# Reading a Helical Binder One Substitution at a Time

The target is a coiled coil domain-containing protein from Desulfobulbaceae, possibly one domain of it: MNEKVAFHEKINSEFELVQIRFAEFKAQAKRLKLENQINQHAKRVEDLEQKVNATKTKLKEFKEADDDSWELLKDGVENTWTDLQATLQDTLETFKE

The first incumbent is a 63-residue minibinder: MSEESEEEREERRAAKRRLFRRVLRILRNLRNDIIEEIGDEEAVRRVEEMIALVEEAMAEEFS

Predicted structure:
Amino acid sequence: MNEKVAFHEKINSEFELVQIRFAEFKAQAKRLKLENQINQHAKRVEDLEQKVNATKTKLKEFKEADDDSWELLKDGVENTWTDLQATLQDTLETFKE
Amino acid sequence: MSEESEEEREERRAAKRRLFRRVLRILRNLRNDIIEEIGDEEAVRRVEEMIALVEEAMAEEFS
């Protein structure tokens, strides 16, 4: 093998290594983007769970209210249901992205 | 522009399915809690409607 051929083989090998490392960086960047999207969706589900807990608390409050108190709580209970439904629909829409 | 591999596509689809199932679990637990601790039939029906909406969305995504 003459020196010219050996030099070309060395340069090609070094270039191939650079291409491999660049491909690895691109794949890692794509994986991190997908993981971030999944994490954002999971955070939406946590927010939904917090709204579910708030809804349960409000319903218990309404159940335990006497006749004088229940009218004051009525609008709050309806608002809690509306908020839960909106949060659910927003969560399901986020899953479509 | 890079294309999503078949393995990455299936992993993303599986992750979405798990999120839908987590939402269903949350709502079904709420329904059960209302039945056991509160006893409000209208509230149960409202939660059951939400569960049905999620089940419909899953059927459309994963049928």

Every structure and effect below is computed by a predictive model, not measured, and real binding may differ.

## 1. R22I with A43L

In helix 1, the binder's R22 lies against the target's V45 and forms a salt bridge with its E49. In helix 2, the binder's A43 packs on W81. What happens if both become greasy, as I22 and L43?

Prediction: binding is far weaker, and the incumbent stays. I22 only grazes V45, and L43 makes slight contact with L59 and W81. A likely factor is the lost charge pairing with E49, though the pair cannot be separated.

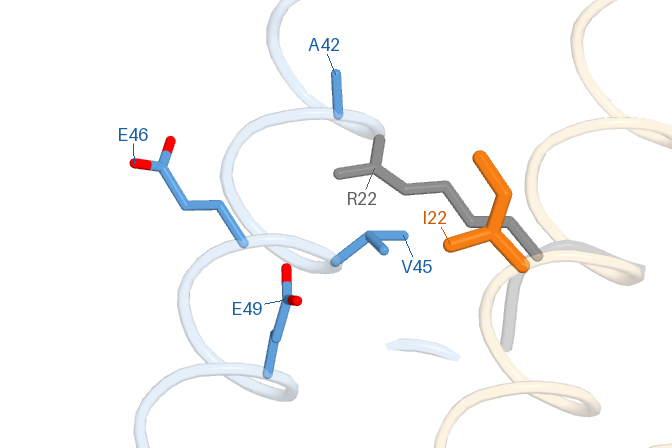
Close-up of R22I, old side chain gray, new one orange, and target residues A42, V45, E46 and E49 blue. Dashes in these pictures mark polar contacts in a single prediction; a bond that most other predictions lack is treated as absent in the text.

## 2. I34V with E37Q

Late in helix 1, I34 packs on the target's L59. Nearby E37 packs on K60, forms a salt bridge with it, and makes a backbone H-bond to K63. Can the pair be trimmed to V34 and Q37?

Prediction: computed binding is essentially unchanged, so the incumbent is kept. V34 touches L59 only lightly, while Q37 keeps the K63 bond and swaps its salt bridge to K60 for an H-bond. Glutamine is polar and similar in size to glutamate, which probably helps it stand in.

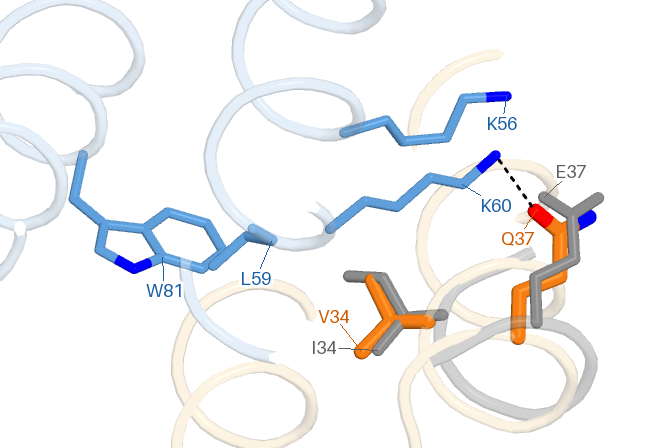
Close-up of I34V and E37Q, with target residues K56, L59, K60 and W81.

## 3. V23F with I26Y

V23, mid-helix 1, packs on the target's V45, L48 and F95. One turn on, I26 rests on E49 and V52. Is there room for two aromatic rings, F23 and Y26?

Prediction: the variant is expected to bind far more weakly, and the incumbent holds. The model settles on no reliable placement, so there are no new contacts to interpret. Excess bulk is a plausible cause, but the result does not say which ring matters more.

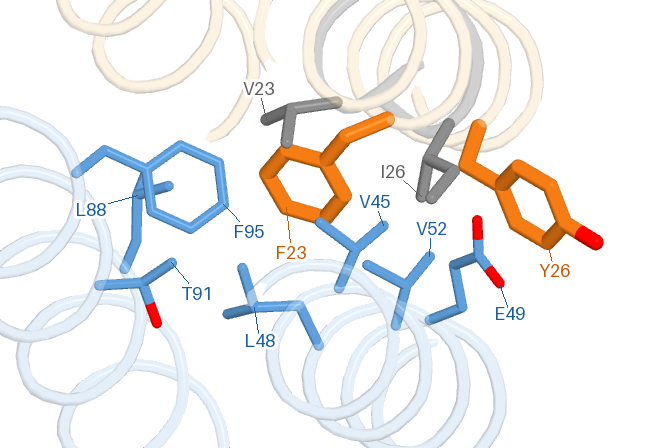
Close-up of V23F and I26Y, with target residues including V45, L48, E49, V52 and F95.

## 4. L30I with E37Y

In helix 1, L30 packs on the target's V52. E37 pairs with K60 and bonds through its backbone to K63. What do I30 and Y37 do here?

Prediction: computed binding goes down sharply; the incumbent remains. I30 still packs on V52 and adds K56, but Y37 has no steady contact with the target. Farther up the helix, E8 also loses K30. Tyrosine carries no negative charge to offer K60, which may contribute to the drop.

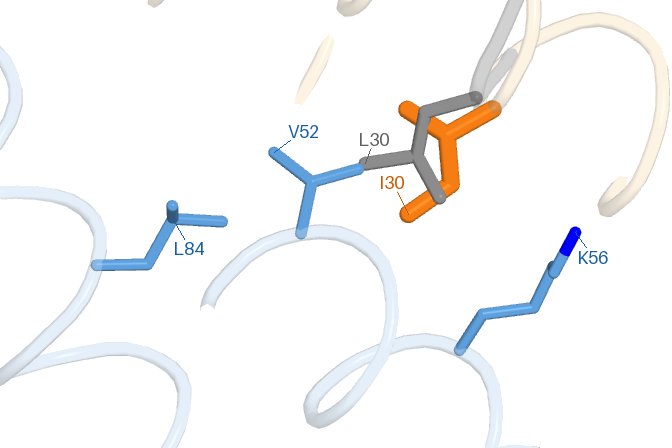
Close-up of L30I, with target residues V52, K56 and L84.

## 5. E4R with L19R

E4, in the loop before helix 1, makes only slight contact with the target's K30. L19, in helix 1, packs on H41, A42 and F95. Can both positions take arginine?

Prediction: binding is about level with the incumbent, which is retained. R4 finds no steady partner. R19 still packs on H41 and F95 and gains an H-bond to H41, while contacts near the start of the binder, from E3, E8 and A15, fall away. Arginine's long side chain can both pack and bond, perhaps offsetting those losses.

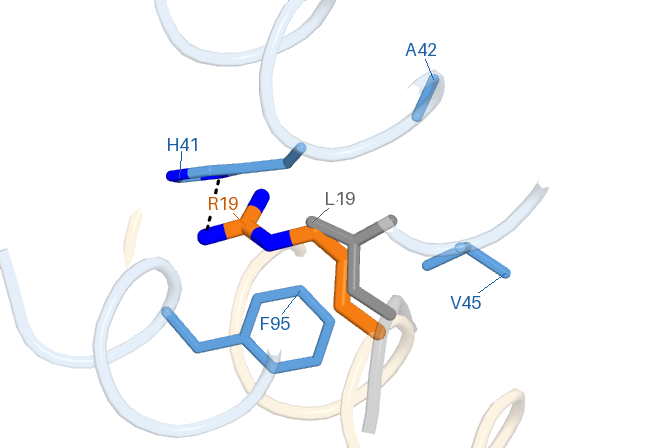
Close-up of L19R, with target residues H41, A42, V45 and F95.

## 6. F20Y with L30Q

F20 packs on the target's L92 and F95, and L30 on its V52, both from helix 1. Does adding polarity at each, as Y20 and Q30, change the outcome?

Prediction: no real change is expected, and the incumbent stays in place. Y20 keeps both of its partners. Q30 still packs on V52 and adds an H-bond to that residue's backbone. Tyrosine preserves the aromatic ring, which probably explains why its packing survives.

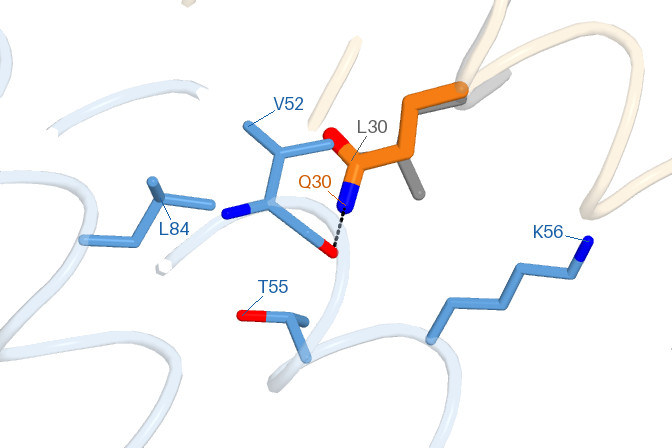
Close-up of L30Q, with target residues V52, T55, K56 and L84.

## 7. R22P with E37K

R22 packs on the target's V45 and pairs with E49; E37 pairs with K60 and bonds through its backbone to K63. What follows when helix 1 receives P22 and K37?

Prediction: this pair is predicted to impair binding severely, leaving the incumbent untouched. P22 just brushes V45, and K37 retains only the backbone H-bond to K63. Proline disfavors helices, and lysine brings positive charge towards K60; either or both could be responsible.

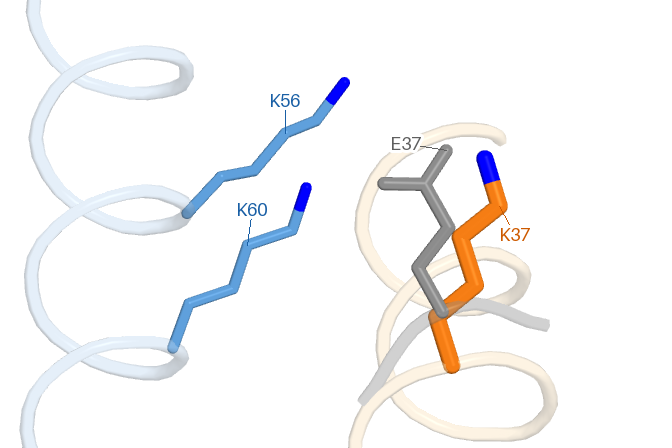
Close-up of E37K, with target residues K56 and K60.

## 8. V23F with R46H

V23 packs on the target's V45, L48 and F95. Across in helix 2, R46 packs on W81 and forms a salt bridge with E78. Can F23 and H46 replace them?

Prediction: binding is much weaker, so the incumbent is not replaced. Once more no dependable pose emerges, and neither new side chain can be read. A bulky ring at position 23 remains a suspect, but the histidine could also contribute.

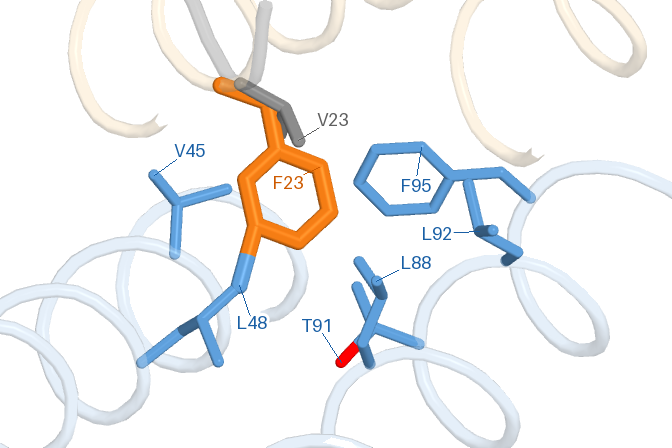
Close-up of V23F, with target residues including V45, L48, L88, L92 and F95.

## 9. E4Q with L19I

E4 grazes the target's K30 from the loop, and L19 packs on H41, A42 and F95 from helix 1. Will Q4 and I19 do as well?

Prediction: computed binding goes down, and the incumbent is kept. Q4 has no steady contact; I19 keeps H41 and F95 but loses A42. V23 also loses F95. Isoleucine is as greasy as leucine but differently shaped, so a poorer fit is possible.

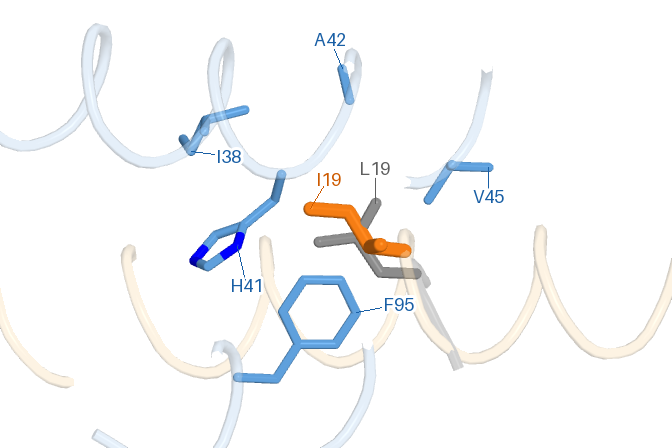
Close-up of L19I, with target residues I38, H41, A42, V45 and F95.

## 10. F20I with V23N

In helix 1, F20 packs on the target's L92 and F95, while V23 packs on V45, L48 and F95. What if the ring becomes I20 and the valine becomes N23?

Prediction: the loss is large, and the incumbent stands. The model offers no trustworthy pose, hence no contacts to compare. Polar asparagine is a poor chemical match for a greasy surface, but the missing aromatic ring may matter too.

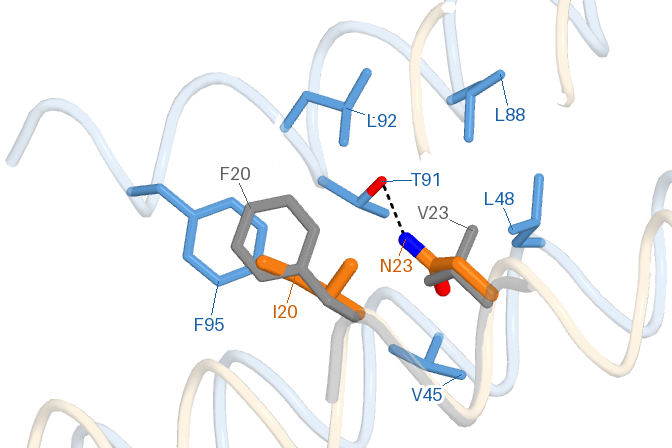
Close-up of F20I and V23N, with target residues including V45, L48, L88, L92 and F95.

## 11. E8K with D40A

E8, early in helix 1, packs on the target's K30 and forms a salt bridge with it. D40, in the loop between the helices, grazes L59. How does the design respond to K8 and A40?

Prediction: binding is weaker, and the incumbent continues. Neither new residue holds a steady contact, and neighboring E3, A15 and K16 each lose one. Lysine facing K30 would set like charges against each other, a reasonable partial explanation.

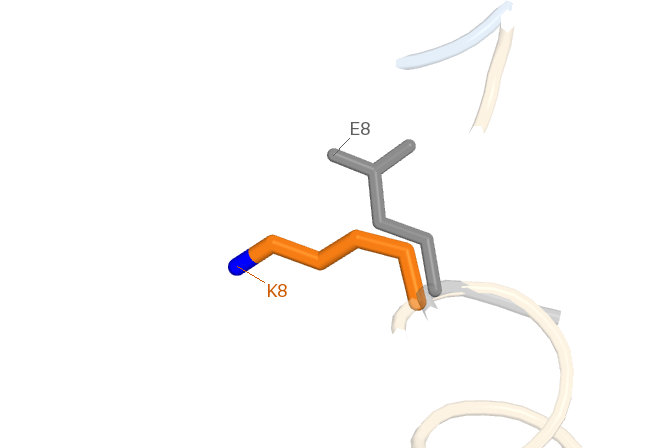
Close-up of E8K, the old binder laid onto the new pose, with no target residue close enough to be drawn.

## 12. E8T with A43I

Again E8 starts with its salt bridge to the target's K30, and A43 packs on W81 from helix 2. Does the pair T8 and I43 fare differently?

Prediction: binding comes out about the same, and the incumbent does not change. T8 reaches nothing steadily, while I43 packs on both L59 and W81. The added greasy contact may compensate for the lost charge pair.

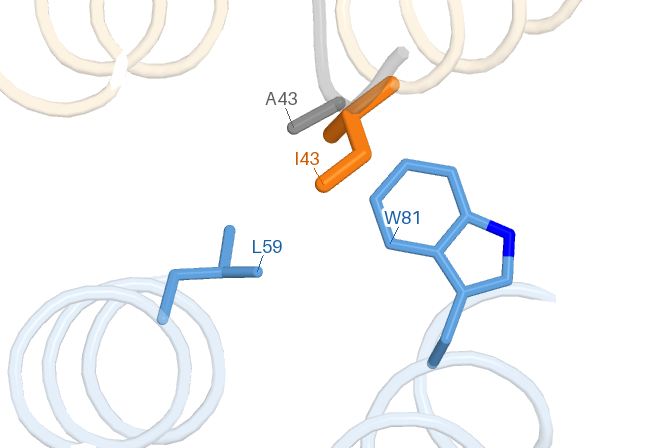
Close-up of A43I, with target residues L59 and W81.

## 13. L19V with R46K

L19 packs on the target's H41, A42 and F95. R46 packs on W81 and pairs with E78. Is it enough to keep their general character with V19 and K46?

Prediction: the variant is expected to bind less well, and the incumbent survives. V19 keeps only F95; K46 keeps W81 but not the salt bridge with E78. Valine is smaller than leucine, which fits its reduced reach, though the loss cannot be assigned to one substitution.

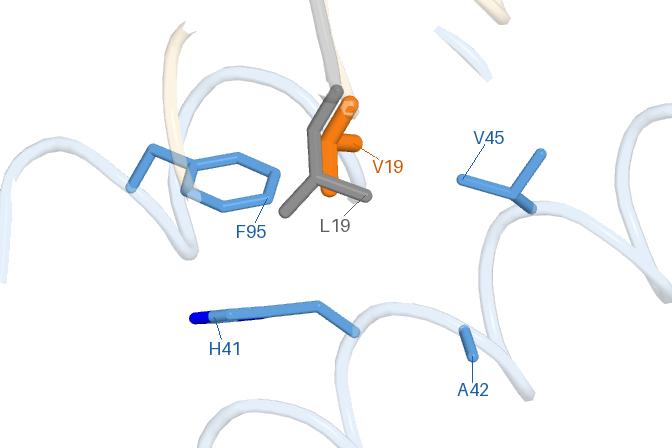
Close-up of L19V, with target residues H41, A42, V45 and F95.

## 14. I26L with A43S

I26 packs on the target's E49 and V52 from helix 1, and A43 on W81 from helix 2. What is the effect of L26 and S43?

Prediction: binding is stronger, and this variant becomes the new incumbent, carrying both substitutions forward. L26 keeps E49 but not V52, S43 still packs on W81, and L19 gains V45. These contacts do not clearly explain the gain, nor show which substitution supplies it.

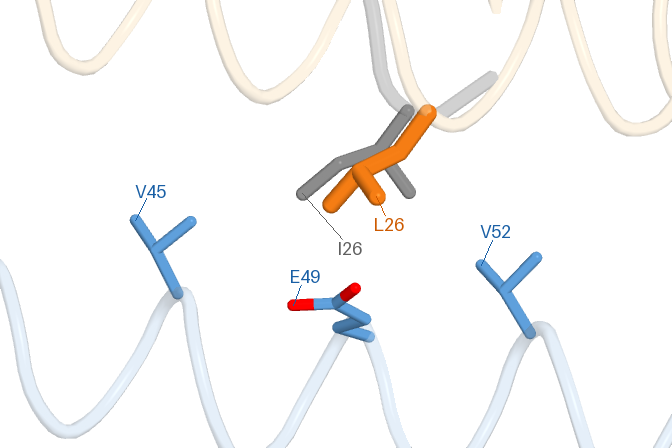
Close-up of I26L, with target residues V45, E49 and V52.

## 15. F20L with S43A

F20 packs on the target's L92 and F95; S43 packs on W81. Can L20 replace the ring while position 43 returns to alanine?

Prediction: computed binding barely differs, so the incumbent, with S43, is retained. L20 keeps F95 but loses L92. A43 touches L59 as well as W81, and E11 gains a salt bridge with R31. Leucine is still large and greasy, which may be sufficient here.

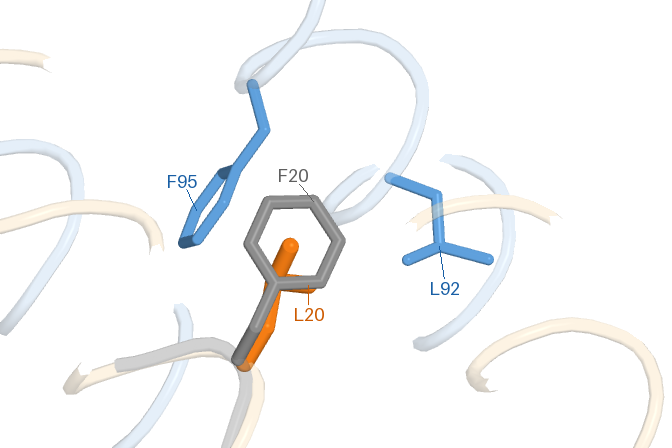
Close-up of F20L, with target residues L92 and F95.

## 16. L26F with E37D

In the incumbent, L26 packs on the target's E49, and E37 forms a salt bridge with K56 plus a backbone H-bond to K63. What do F26 and D37 bring?

Prediction: binding is weaker, and the incumbent stays. F26 touches more, reaching V45, L48, E49 and V52, yet that does not rescue the variant. D37 keeps just the K63 bond. Aspartate is shorter than glutamate, a likely reason its salt bridge disappears.

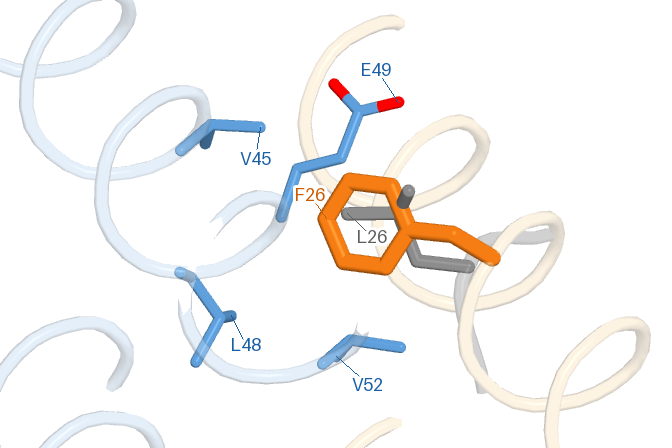
Close-up of L26F, with target residues V45, L48, E49 and V52.

## 17. A15L with E61L

A15, in helix 1, packs on the target's I38. E61, near the end of helix 2, lightly touches F95 and K96. Would two leucines serve better?

Prediction: the pair is predicted to impair binding, and the incumbent is unchanged. L15 still packs on I38 and L61 packs on K96, but A57 loses L92. The local contacts look sound, so they leave the decline unexplained.

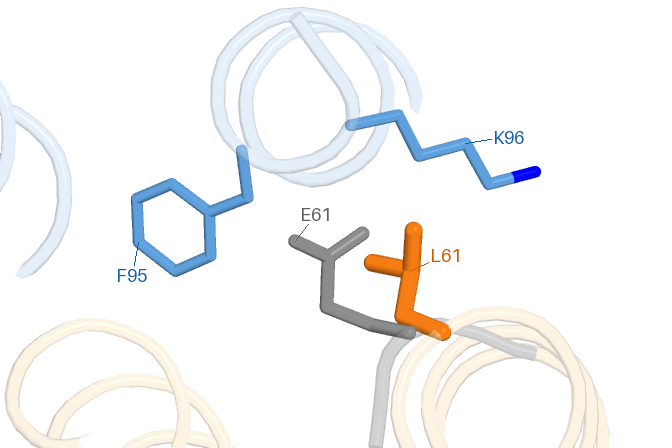
Close-up of E61L, with target residues F95 and K96.

## 18. E8D with M50I

E8 no longer has a steady contact in the incumbent. M50, in helix 2, packs on the target's W81, L84, Q85 and L88. How do D8 and I50 compare?

Prediction: binding is far weaker, and the incumbent is kept. D8 merely brushes L34, while I50 retains W81 and Q85 but loses L84 and L88. Isoleucine is shorter than methionine, which plausibly limits its reach.

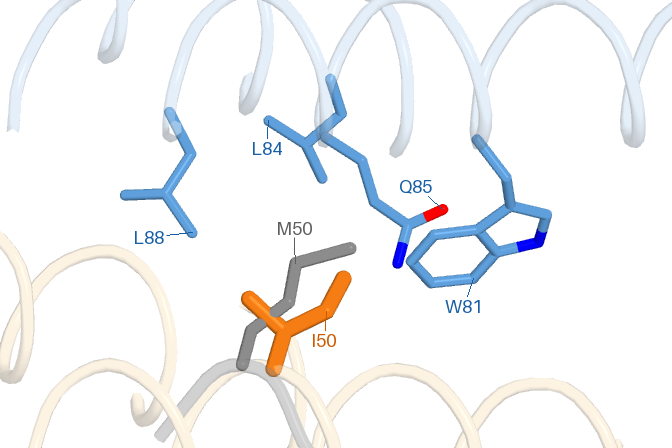
Close-up of M50I, with target residues W81, L84, Q85 and L88.

## 19. V23I with E61Y

V23 packs on the target's V45 and L48 in the incumbent, and E61 grazes F95 and K96. What changes with I23 and Y61?

Prediction: computed binding goes up, and the variant takes over as incumbent with both substitutions. I23 packs on V45, L48 and F95; Y61 only skims F95. E11 gains R31 and L34, though L27 loses L88. Isoleucine's slightly larger greasy side chain may help, but the pair's gain cannot be divided.

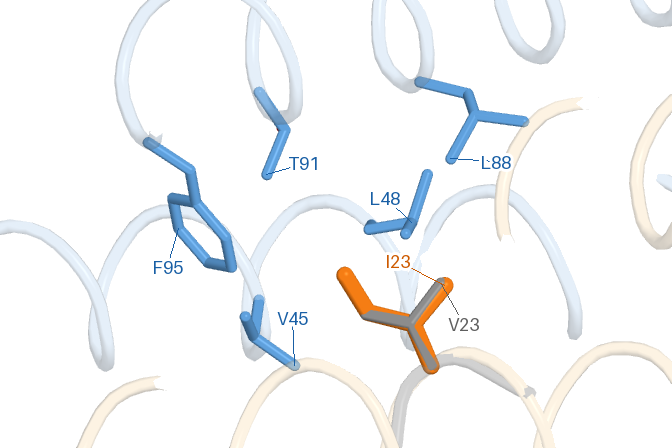
Close-up of V23I, with target residues V45, L48, L88, T91 and F95.

## What this target wants from a binder

The last variant is the overall best, with predicted binding far stronger than the starting design's. It carries V23I, I26L, A43S and E61Y: MSEESEEEREERRAAKRRLFRRILRLLRNLRNDIIEEIGDEESVRRVEEMIALVEEAMAEYFS

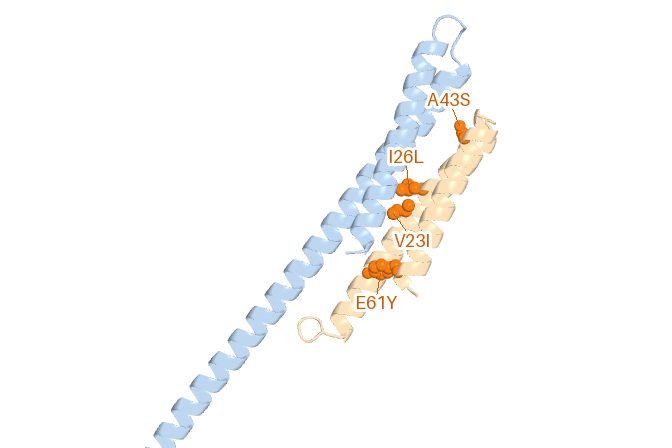
The whole final complex, target pale blue and binder pale orange, with the side chains that differ from the start as orange spheres.

The predictions favor a greasy stripe along helix 1. Position 23 faces the target's V45, L48 and F95 and seems to want a mid-sized aliphatic: valine works, isoleucine appears in the best design, and phenylalanine and asparagine appear only in large losses. Position 26 does well with leucine, while both aromatics tried there accompany losses. Position 19 favors leucine, though arginine is tolerated. Position 20 accepts phenylalanine, tyrosine or leucine.

Charge matters around that stripe. Glutamate at 37 suits the target's K56 and K60, and glutamine can substitute; tyrosine and lysine are best avoided. Arginine at 22 can pair with E49, and arginine at 46 with E78. Every replacement tried at those two positions came with a loss, always alongside another substitution. Position 8 is more forgiving, but lysine near K30 looks unwise.

On helix 2, methionine at 50 covers W81, L84, Q85 and L88, and the one shorter replacement tried came with a large loss. Position 43, against W81, accepts serine, alanine or isoleucine, while leucine appears only in a losing pair. Since every variant joins two substitutions, these are leanings to test, not settled rules.